# Shaping a nanobody against a Pannonibacter aldolase

The target is 2,4-dihydroxyhept-2-ene-1,7-dioic acid aldolase from Pannonibacter, or possibly one domain of it. The binding site is largely helical, with charged and polar side chains lying beside hydrophobic ones from the helices, a strand and nearby loops.

Target sequence: MTTETTTLPTRRCIVETEKASRYLQQLCKHFQHKIPAEFDTEQGKITFPMGVCTLKAEGTRLTMDVTAADSAALDRLQDVVGSHFIRFAFREPQELSWQAA

Starting nanobody (VHH): QLQLVETGGGLVKPGGSLRLSCVVSGFSIRLYGMAWVRQAPGKELEWVSTISGYSGRAYYEDSVRGRFTISTDNAKNTLYLQMSSLKPEDTAVYYCARDPDLIYLRPEWLDPWGQGTQVTVSS

Folding the sequences together gives this model.
């Protein structure tokens, strides 16, 4: 076994919103009927075929992390998570920024 | 009423090209993922390509990458698939469908669907 642990690439989006916990739960509930998802009011995890999205709501701060094997999978996860967030947050127009974490 | 209508199928020789069109009414394609899915005779549905209305990025099944190009004309609410270097194994009915989750795992996650257009690649 190699001594090196492969750290999968992660990209992070942080959104400031009074509805941080609400959006977290809405995202997780949407996918829960399709793919493995677990969550409470402060944390969430959605296991997509191409990688994992984790969410954290801390007061007015929503953190969304996507982790996958390569940049193509990360691009796709960003699209999936970002597009759903924008649709759910239609009353709070947002511009999402994803950065390497 | 949501409606997707595919056109552009036909008979073409190996190595040839075709451009499929999917005209959409009832919703704006720029707000969703849009996909091409194909079914060869006696085979299961096979995802071909998806384009994200959110990012504009295109995603392709491995066997078509480099040969097929998915695109949209948002002003015409129309989805395209430019197919080049066609092979006999590309023979199938090609469907356009809305892929709102940008992940194709089950056909029931795509809604709505077009009626399909036949593509036949034959000597």
């Amino acid at each position: 076994m190699t001594t090196e642990t492969t750290t999968l690439p992660t990209r992070r989006c942080i959104v400031e919103t009074e509805k941080a916990s609400r959006y977290l739960q809405q995202l997780c509930k949407h996918f829960q009927h399709k793919i493995p998802a677990e969550f409470d009011t402060e944390q969430g995890k959605i296991t997509f075929p191409m990688g994992v999205c984790t969410l954290k709501a801390e007061g007015t701060r929503l953190t969304m992390d996507v982790t996958a094997a390569d940049s193509a999978a990360l691009d796709r996860l960003q699209d999936v998570v970002g597009s759903h967030f924008i649709r759910f947050a239609f009353r709070e127009p947002q511009e999402l920024s994803w950065q390497a974490a | 009423q949501l409606q997707l209508v595919e056109t552009g199928g036909g008979l073409v020789k190996p190595g040839g090209s075709l451009r499929l069109s999917c005209v959409v009414s009832g919703f704006s394609i720029r707000l969703y993922g849009m996909a091409w899915v194909r079914q060869a005779p006696g085979k299961e549905l096979e995802w071909v390509s998806t384009i994200s209305g959110y990012s504009g990025r295109a995603y392709y099944e491995d066997s078509v990458r480099g040969r097929f190009t998915i695109s949209t004309d948002n002003a015409k609410n129309t989805l395209y698939l430019q197919m080049s270097s066609l092979k006999p194994e590309d023979t199938a009915v090609y469907y356009c469908a809305r892929d709102p989750d940008l992940i194709y795992l089950r056909p029931e996650w795509l809604d709505p669907w077009g009626q399909g257009t036949q593509v036949t690649v034959s000597s």

Every structure and outcome here is a computer prediction, with nothing measured at the bench. Numbering is sequential along each chain and follows no antibody scheme. All edits are to the binder's recognition loops, CDR1 to CDR3, and each design is built from the running best and compared with it.

## 1. Methionine in CDR3

What does Leu102Met do? Predicted affinity stays about level. Methionine, like leucine, rests against the target's Asp79 and Val80, and the backbone hydrogen bond to target Arg76 survives. The two seem to do the same job, and the starting design remains the running best.

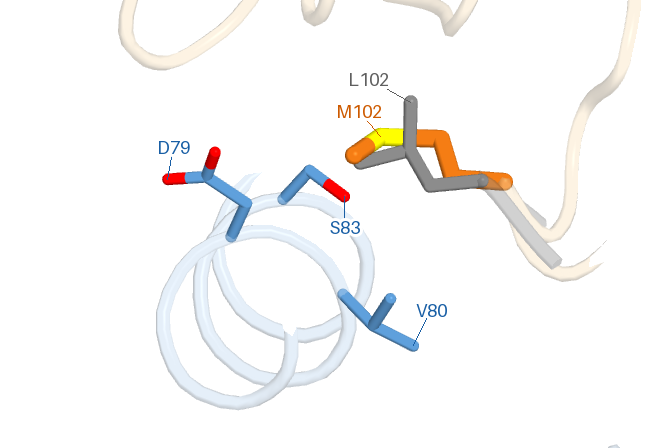
Leu102Met, with the old side chain gray, the new one orange, and target Asp79, Val80 and Ser83 blue. Here and below, any dashes link polar atoms that lie close in one sampled model; the text follows the consensus of the predictions, so the two can differ.

## 2. The hydroxyl at position 104

How does Tyr104Phe fare? Predicted affinity rises, making this the running best. Tyrosine only grazes target Arg76, whereas phenylalanine settles against target Pro49, a nonpolar surface that plausibly suits a ring without a hydroxyl.

Elsewhere, binder Leu31 and Ile103 gain backbone hydrogen bonds to target Arg87 and Arg76, respectively, and Ile103 takes over from binder Leu105 on Pro49. Some packing on target Phe31 and Val80 is lost.

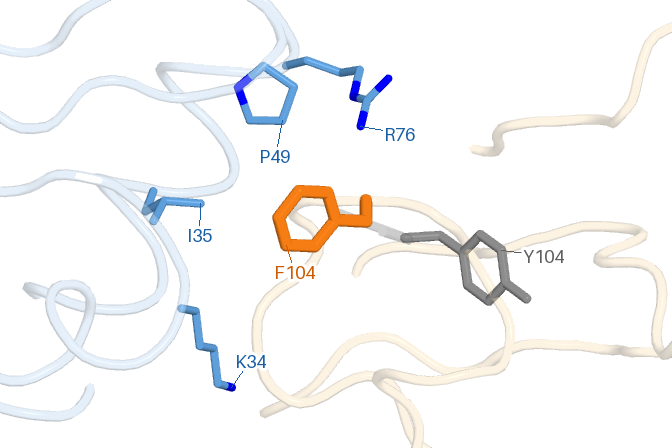
Tyr104Phe among target Lys34, Ile35, Pro49 and Arg76.

## 3. Edits in CDR1 and CDR2

What if Tyr32Asn comes with Ser55Ile? The predicted loss is large, and neither edit is kept. Beforehand, Tyr32 lies against target Arg87 and Ser55 hydrogen-bonds to target Asp79. Asparagine lacks the ring and isoleucine the hydroxyl, so either could matter, but the variant cannot be placed reliably on the target.

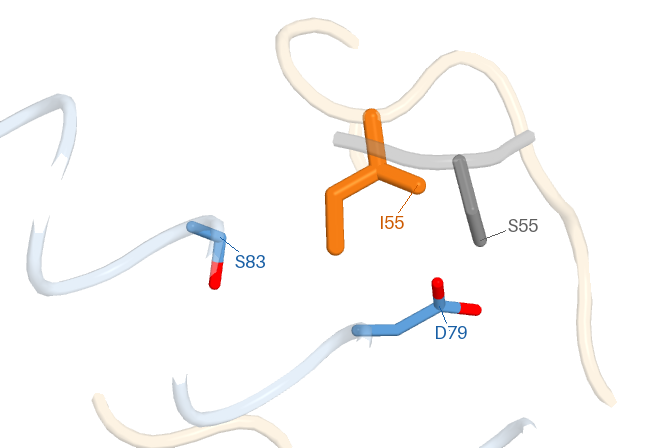
Ser55Ile with target Asp79 and Ser83.

## 4. The hydroxyl at position 32

What about Tyr32Phe alone? It makes little predicted difference, so tyrosine stays. The ring still meets target Arg87, suggesting that the hydroxyl is dispensable, although binder Pro100 loses its backbone hydrogen bond to target His84.

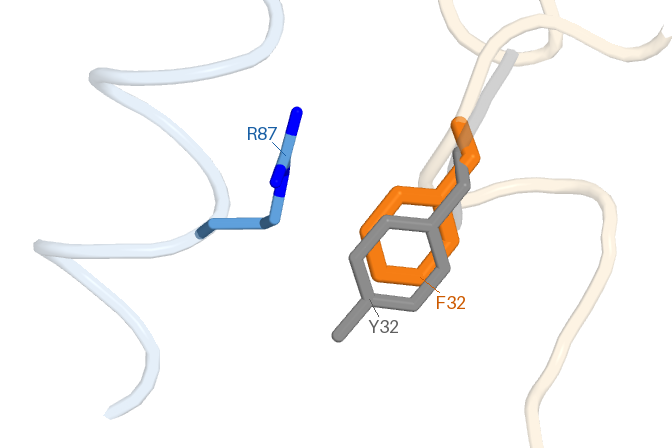
Tyr32Phe beside target Arg87.

## 5. Both ends of CDR3

Where do Pro100Ser and Trp109Asp lead? They bring a predicted gain, and both enter the running best. Serine keeps proline's backbone hydrogen bonds to target His84 and Arg87, while neither residue at 109 touches the target steadily. The contacts do not explain the gain, and neither edit can take sole credit.

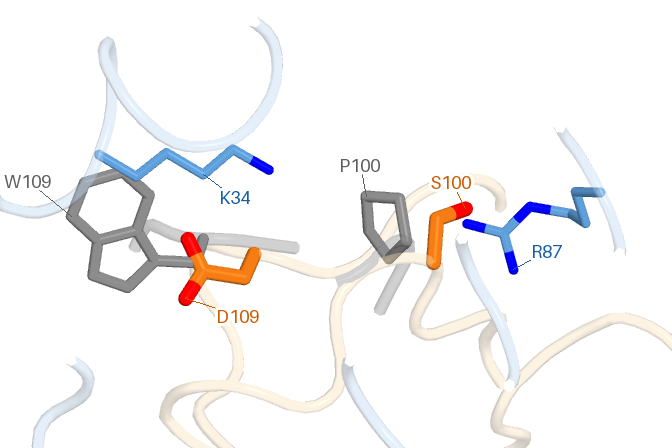
Pro100Ser and Trp109Asp with target Lys34 and Arg87.

## 6. A pair of glycines

What follows from Tyr54Gly with Asp101Gly? Predicted affinity falls sharply, and the running best stands. Tyr54 spreads across target Asp79, Gly82, Ser83, Ile86 and Leu96 and hydrogen-bonds to Trp98. Binder Asp101 hydrogen-bonds to target His30 and His84 and forms a salt bridge with Lys34. Glycine has no side chain for either role, which may be why no dependable complex emerges.

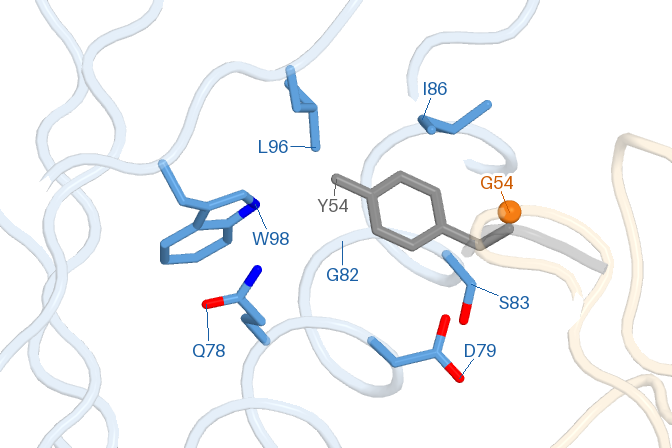
Tyr54Gly with target Asp79, Gly82, Ser83, Ile86, Leu96 and Trp98.

## 7. Glycine, proline and methionine

Do Ser55Gly, Ser100Pro and Leu102Met shift the balance? Predicted affinity is about unchanged, and none is adopted. Gly55 gives up the hydrogen bond to target Asp79, Pro100 keeps the backbone bonds, and Met102 leans on target Val80 instead of Asp79. Binder Ile103 trades target Phe48 for Lys34 and Ile35, so losses and gains may cancel.

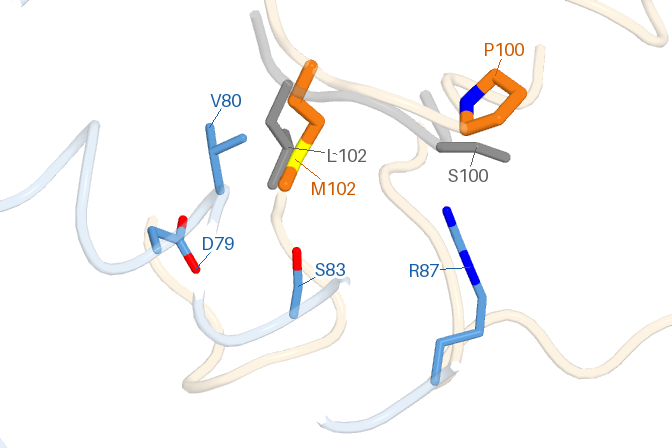
Leu102Met and Ser100Pro near target Asp79, Val80, Ser83 and Arg87.

## 8. Acids at positions 54 and 104

How do Tyr54Asp and Phe104Glu perform? A large predicted loss rules the pair out, and the binding geometry becomes uncertain. Both edits put negative charge where a ring lay, one by target Asp79 and Ile86, the other by Pro49. Repulsion from Asp79 and lost hydrophobic packing are plausible causes.

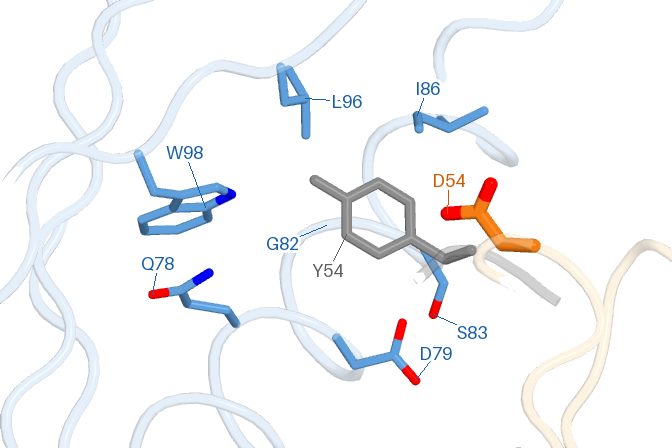
Tyr54Asp with target Asp79, Ile86, Leu96 and Trp98.

## 9. Threonine in CDR2

Does the added methyl of Ser55Thr matter? Predicted affinity falls, so serine stays. Threonine still hydrogen-bonds to target Asp79 and now presses against it, but binder Ser52 and Leu102 lose their packing there, and Tyr54 loses its bond to target Trp98. The branched side chain may crowd its neighbours.

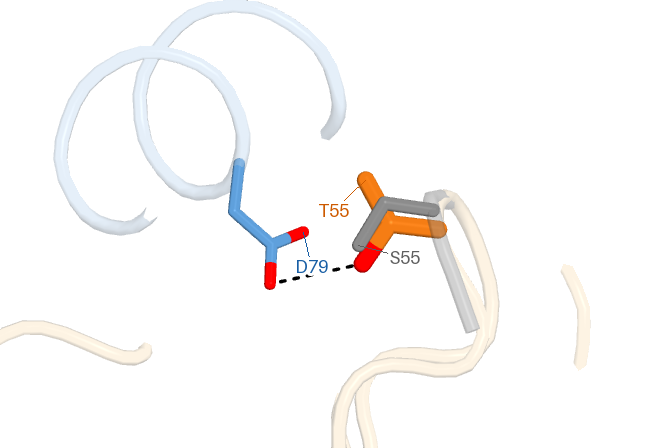
Ser55Thr beside target Asp79.

## 10. Along CDR2

What comes of Tyr54Ser, Arg57Asn and Tyr59Asp? Predicted affinity falls steeply, and the edits are dropped. No trustworthy placement is found. Besides removing the ring at 54, the design removes Arg57's salt bridges to target Asp75 and Asp79, and Tyr59, which lies on target Arg76 and hydrogen-bonds to Asp79. A more negative loop probably suits this acidic patch poorly.

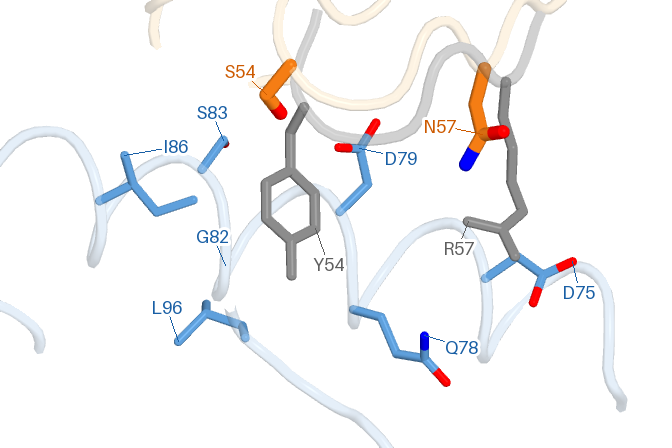
Tyr54Ser and Arg57Asn with target Asp75, Asp79 and Ile86.

## 11. Charges at positions 32 and 55

How about Tyr32Arg with Ser55Asp? The result is a large predicted loss, leaving the running best as it was. The old residues touch target Arg87 and Asp79, respectively, so each newcomer would face its own charge. Repulsion is only an inference, since the variant has no reliable modelled complex.

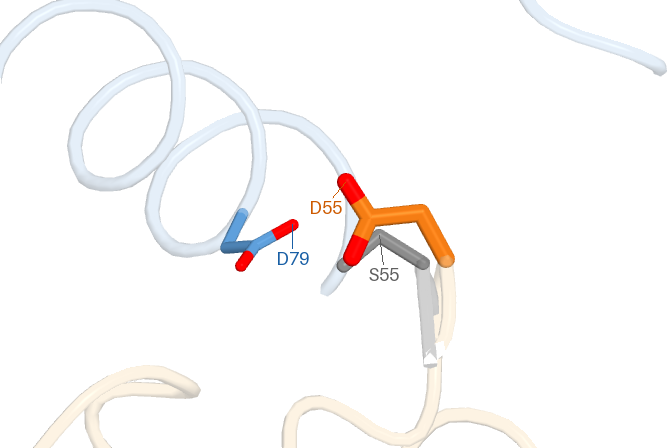
Ser55Asp, laid onto the earlier design's pose, beside target Asp79.

## 12. The hydrophobic stretch of CDR3

What do Leu102Ile, Ile103Leu and Leu105Phe do together? Predicted affinity rises, and all three join the running best. Ile102 adds target Val80 to its contact with Asp79, and Leu103 adds target Ile35 to Phe31, Phe48 and Pro49. Both keep their backbone bonds to target Arg76, on which Phe105 rests as leucine did.

Binder Asp101 also gains packing on target His84. A closer hydrophobic fit is a reasonable explanation, though no single edit is isolated.

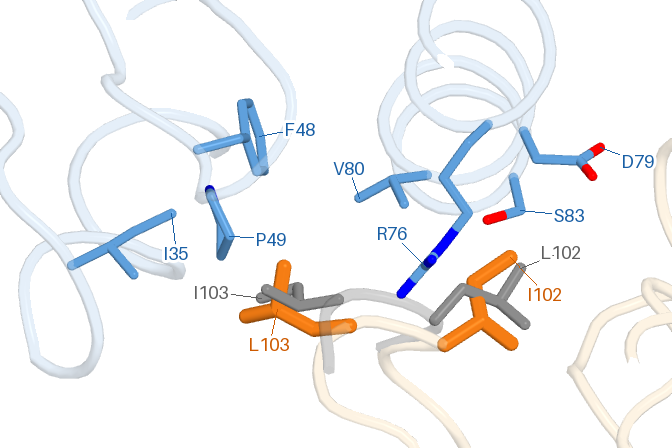
Ile103Leu and Leu102Ile among target Ile35, Phe48, Pro49, Arg76 and Val80.

## 13. The aspartates at 101 and 109

What happens with Asp101Asn and Asp109Trp? Predicted affinity falls a long way, and both aspartates stay. Asn101 keeps the hydrogen bond to target His30 but loses His84 and the salt bridge to Lys34. Trp109 now touches that lysine, apparently without making up the difference.

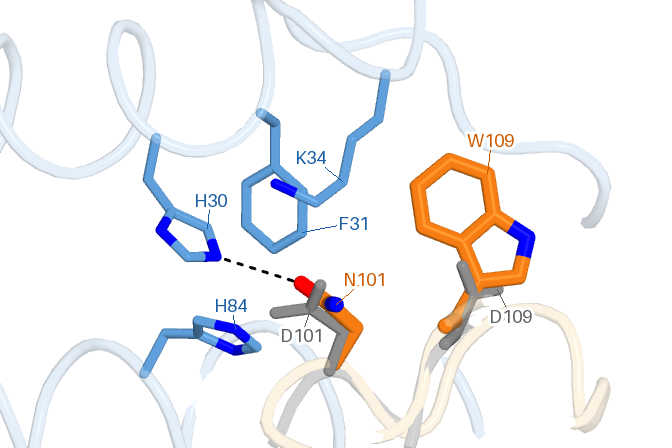
Asp101Asn and Asp109Trp with target His30, Phe31, Lys34 and His84.

## 14. Isoleucine in CDR1

Does Leu31Ile change anything? Predicted affinity holds about steady, and leucine is retained. Isoleucine stops packing against target Arg87 but preserves the backbone hydrogen bond to it, so that side-chain contact seems to contribute little.

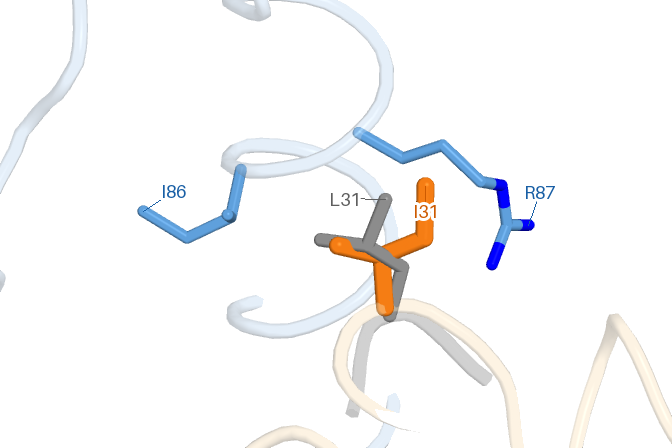
Leu31Ile beside target Ile86 and Arg87.

## 15. Positions 31 and 101

And if Leu31Ile is paired with Asp101Asn? This gives a predicted loss and is set aside. Ile31 behaves as before. Asn101 keeps the hydrogen bonds to target His30 and His84 but, being neutral, forms no salt bridge with Lys34. Since Leu31Ile alone changes little, the missing charge is the likely cause.

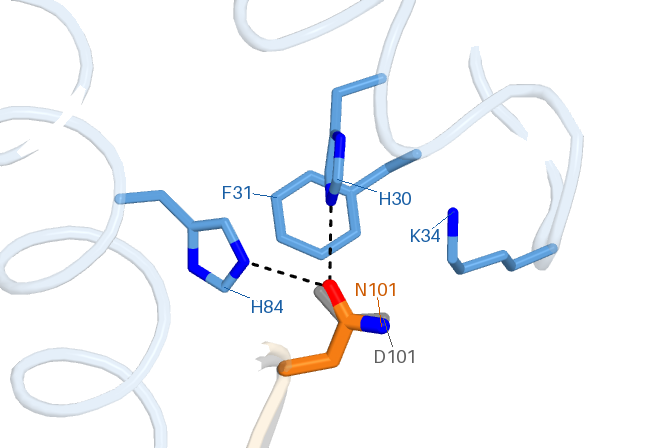
Asp101Asn among target His30, Phe31, Lys34 and His84.

## 16. Positions 28 and 101

How does Ser28Thr combine with Asp101Asn? Predicted affinity falls, and neither is carried forward. Position 28 has no lasting contact in either form. The salt bridge to target Lys34 again disappears, and binder Tyr54 also lets go of target Leu96 and Trp98.

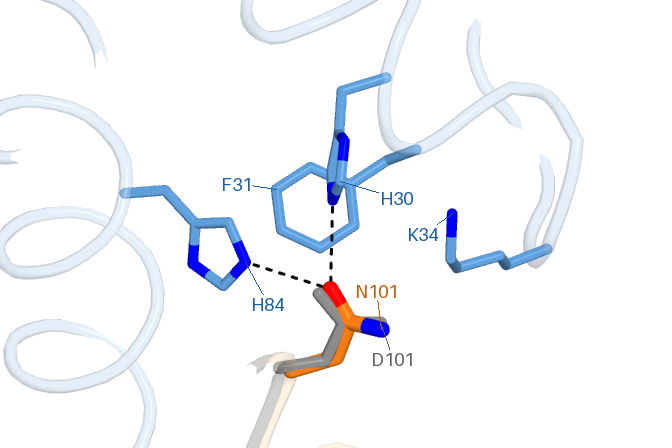
Asp101Asn with target His30, Lys34 and His84.

## 17. Positions 31, 107 and 109

What of Leu31Ile, Pro107Ile and Asp109Trp? The predicted loss is large, so the running best holds. Ile31 keeps its backbone bond, and position 107 still has no steady contact. Trp109, Leu103 and Phe104 gain packing on target Lys34, Met50 and Ile35, respectively, so the contacts do not explain the loss. Perhaps proline's rigidity or aspartate's charge supports the loop.

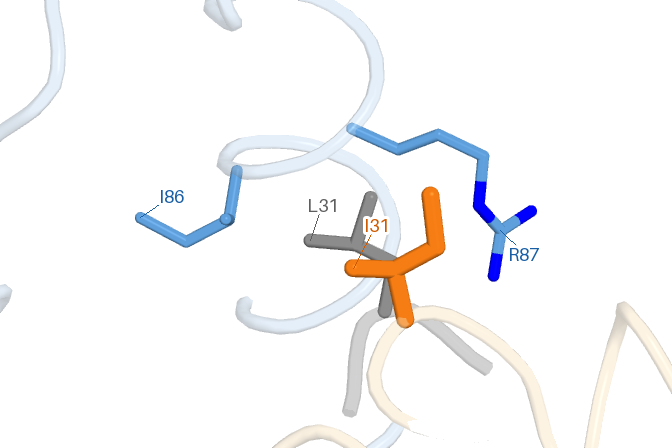
Leu31Ile near target Ile86 and Arg87.

## 18. Positions 31, 101 and 109

Where do Leu31Ile, Asp101Asn and Asp109Trp leave the design? Predicted affinity falls, and none is kept. Asn101 holds both target histidines without the Lys34 salt bridge, Trp109 touches Lys34, and Ile31 loses its backbone bond to target Arg87. The retained bond to His84 may explain why the loss is milder than in design 13.

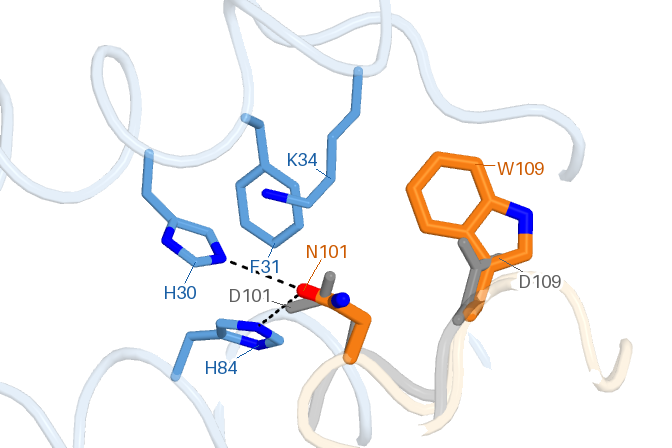
Asp101Asn and Asp109Trp near target His30, Lys34 and His84.

## 19. Positions 101 and 107

What does Asp101Asn do alongside Pro107Ile? A predicted loss results, and the running best is unchanged. Ile107, like proline, makes no steady contact, while Asn101 keeps target His30 and His84 but loses Lys34 altogether. The absent salt bridge is common to every Asn101 design.

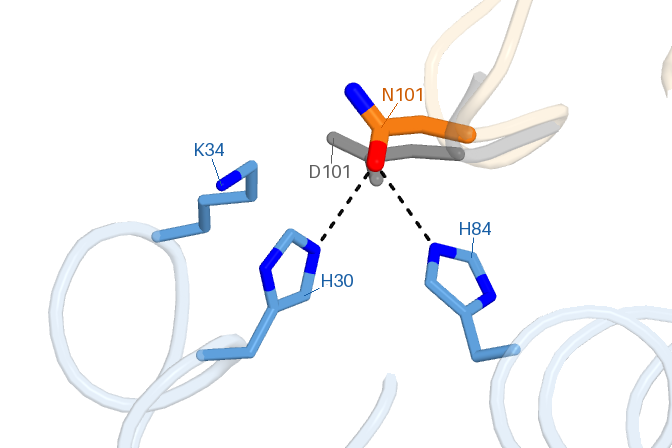
Asp101Asn beside target His30, Lys34 and His84.

## What this target wants

The overall best is design 12, a large predicted gain over the start. It carries Pro100Ser, Leu102Ile, Ile103Leu, Tyr104Phe, Leu105Phe and Trp109Asp, all in CDR3, and its interface is modelled with confidence.

Final sequence: QLQLVETGGGLVKPGGSLRLSCVVSGFSIRLYGMAWVRQAPGKELEWVSTISGYSGRAYYEDSVRGRFTISTDNAKNTLYLQMSSLKPEDTAVYYCARDSDILFFRPEDLDPWGQGTQVTVSS

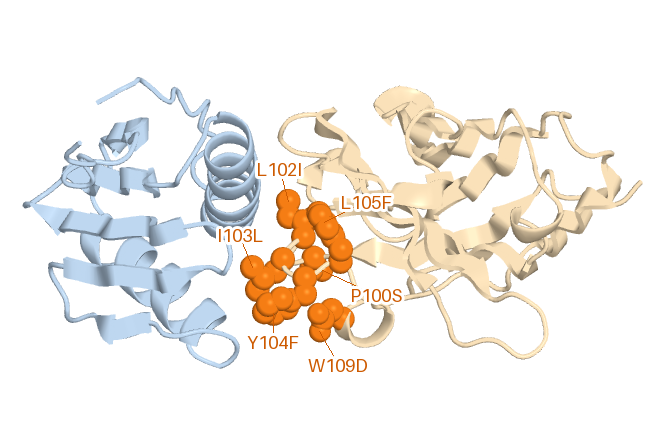
The whole final complex, with the target pale blue, the binder pale orange, and side chains that differ from the start as orange spheres.

In CDR3, the predictions favor a negative charge at 101, where aspartate engages target His30, Lys34 and His84. They favor hydrophobic side chains just after it: Ile102 against target Asp79 and Val80, Leu103 in the patch of target Phe31, Ile35, Phe48 and Pro49, Phe104 on Pro49, and Phe105 on target Arg76. Ser100 and Asp109 are favored as a pair, for reasons the contacts leave open.

In CDR2, they favor keeping the broad aromatic contact of Tyr54, a small residue at 55, and positive Arg57 opposite target Asp75, with the hydroxyls of Ser52, Ser55 and Tyr59 bonding to target Asp79. In CDR1, a ring at 32 and the backbone at 31 meet target Arg87. The case for the rings at 32, 54 and 59, and for Arg57, rests on combined edits.

The predictions argue against neutralizing Asp101, stripping away those rings, placing a branched side chain at 55, or setting like charges opposite target Asp79 and Arg87. Designs that restore Trp109 also fare worse, always with other edits, so an added contact need not mean a predicted gain.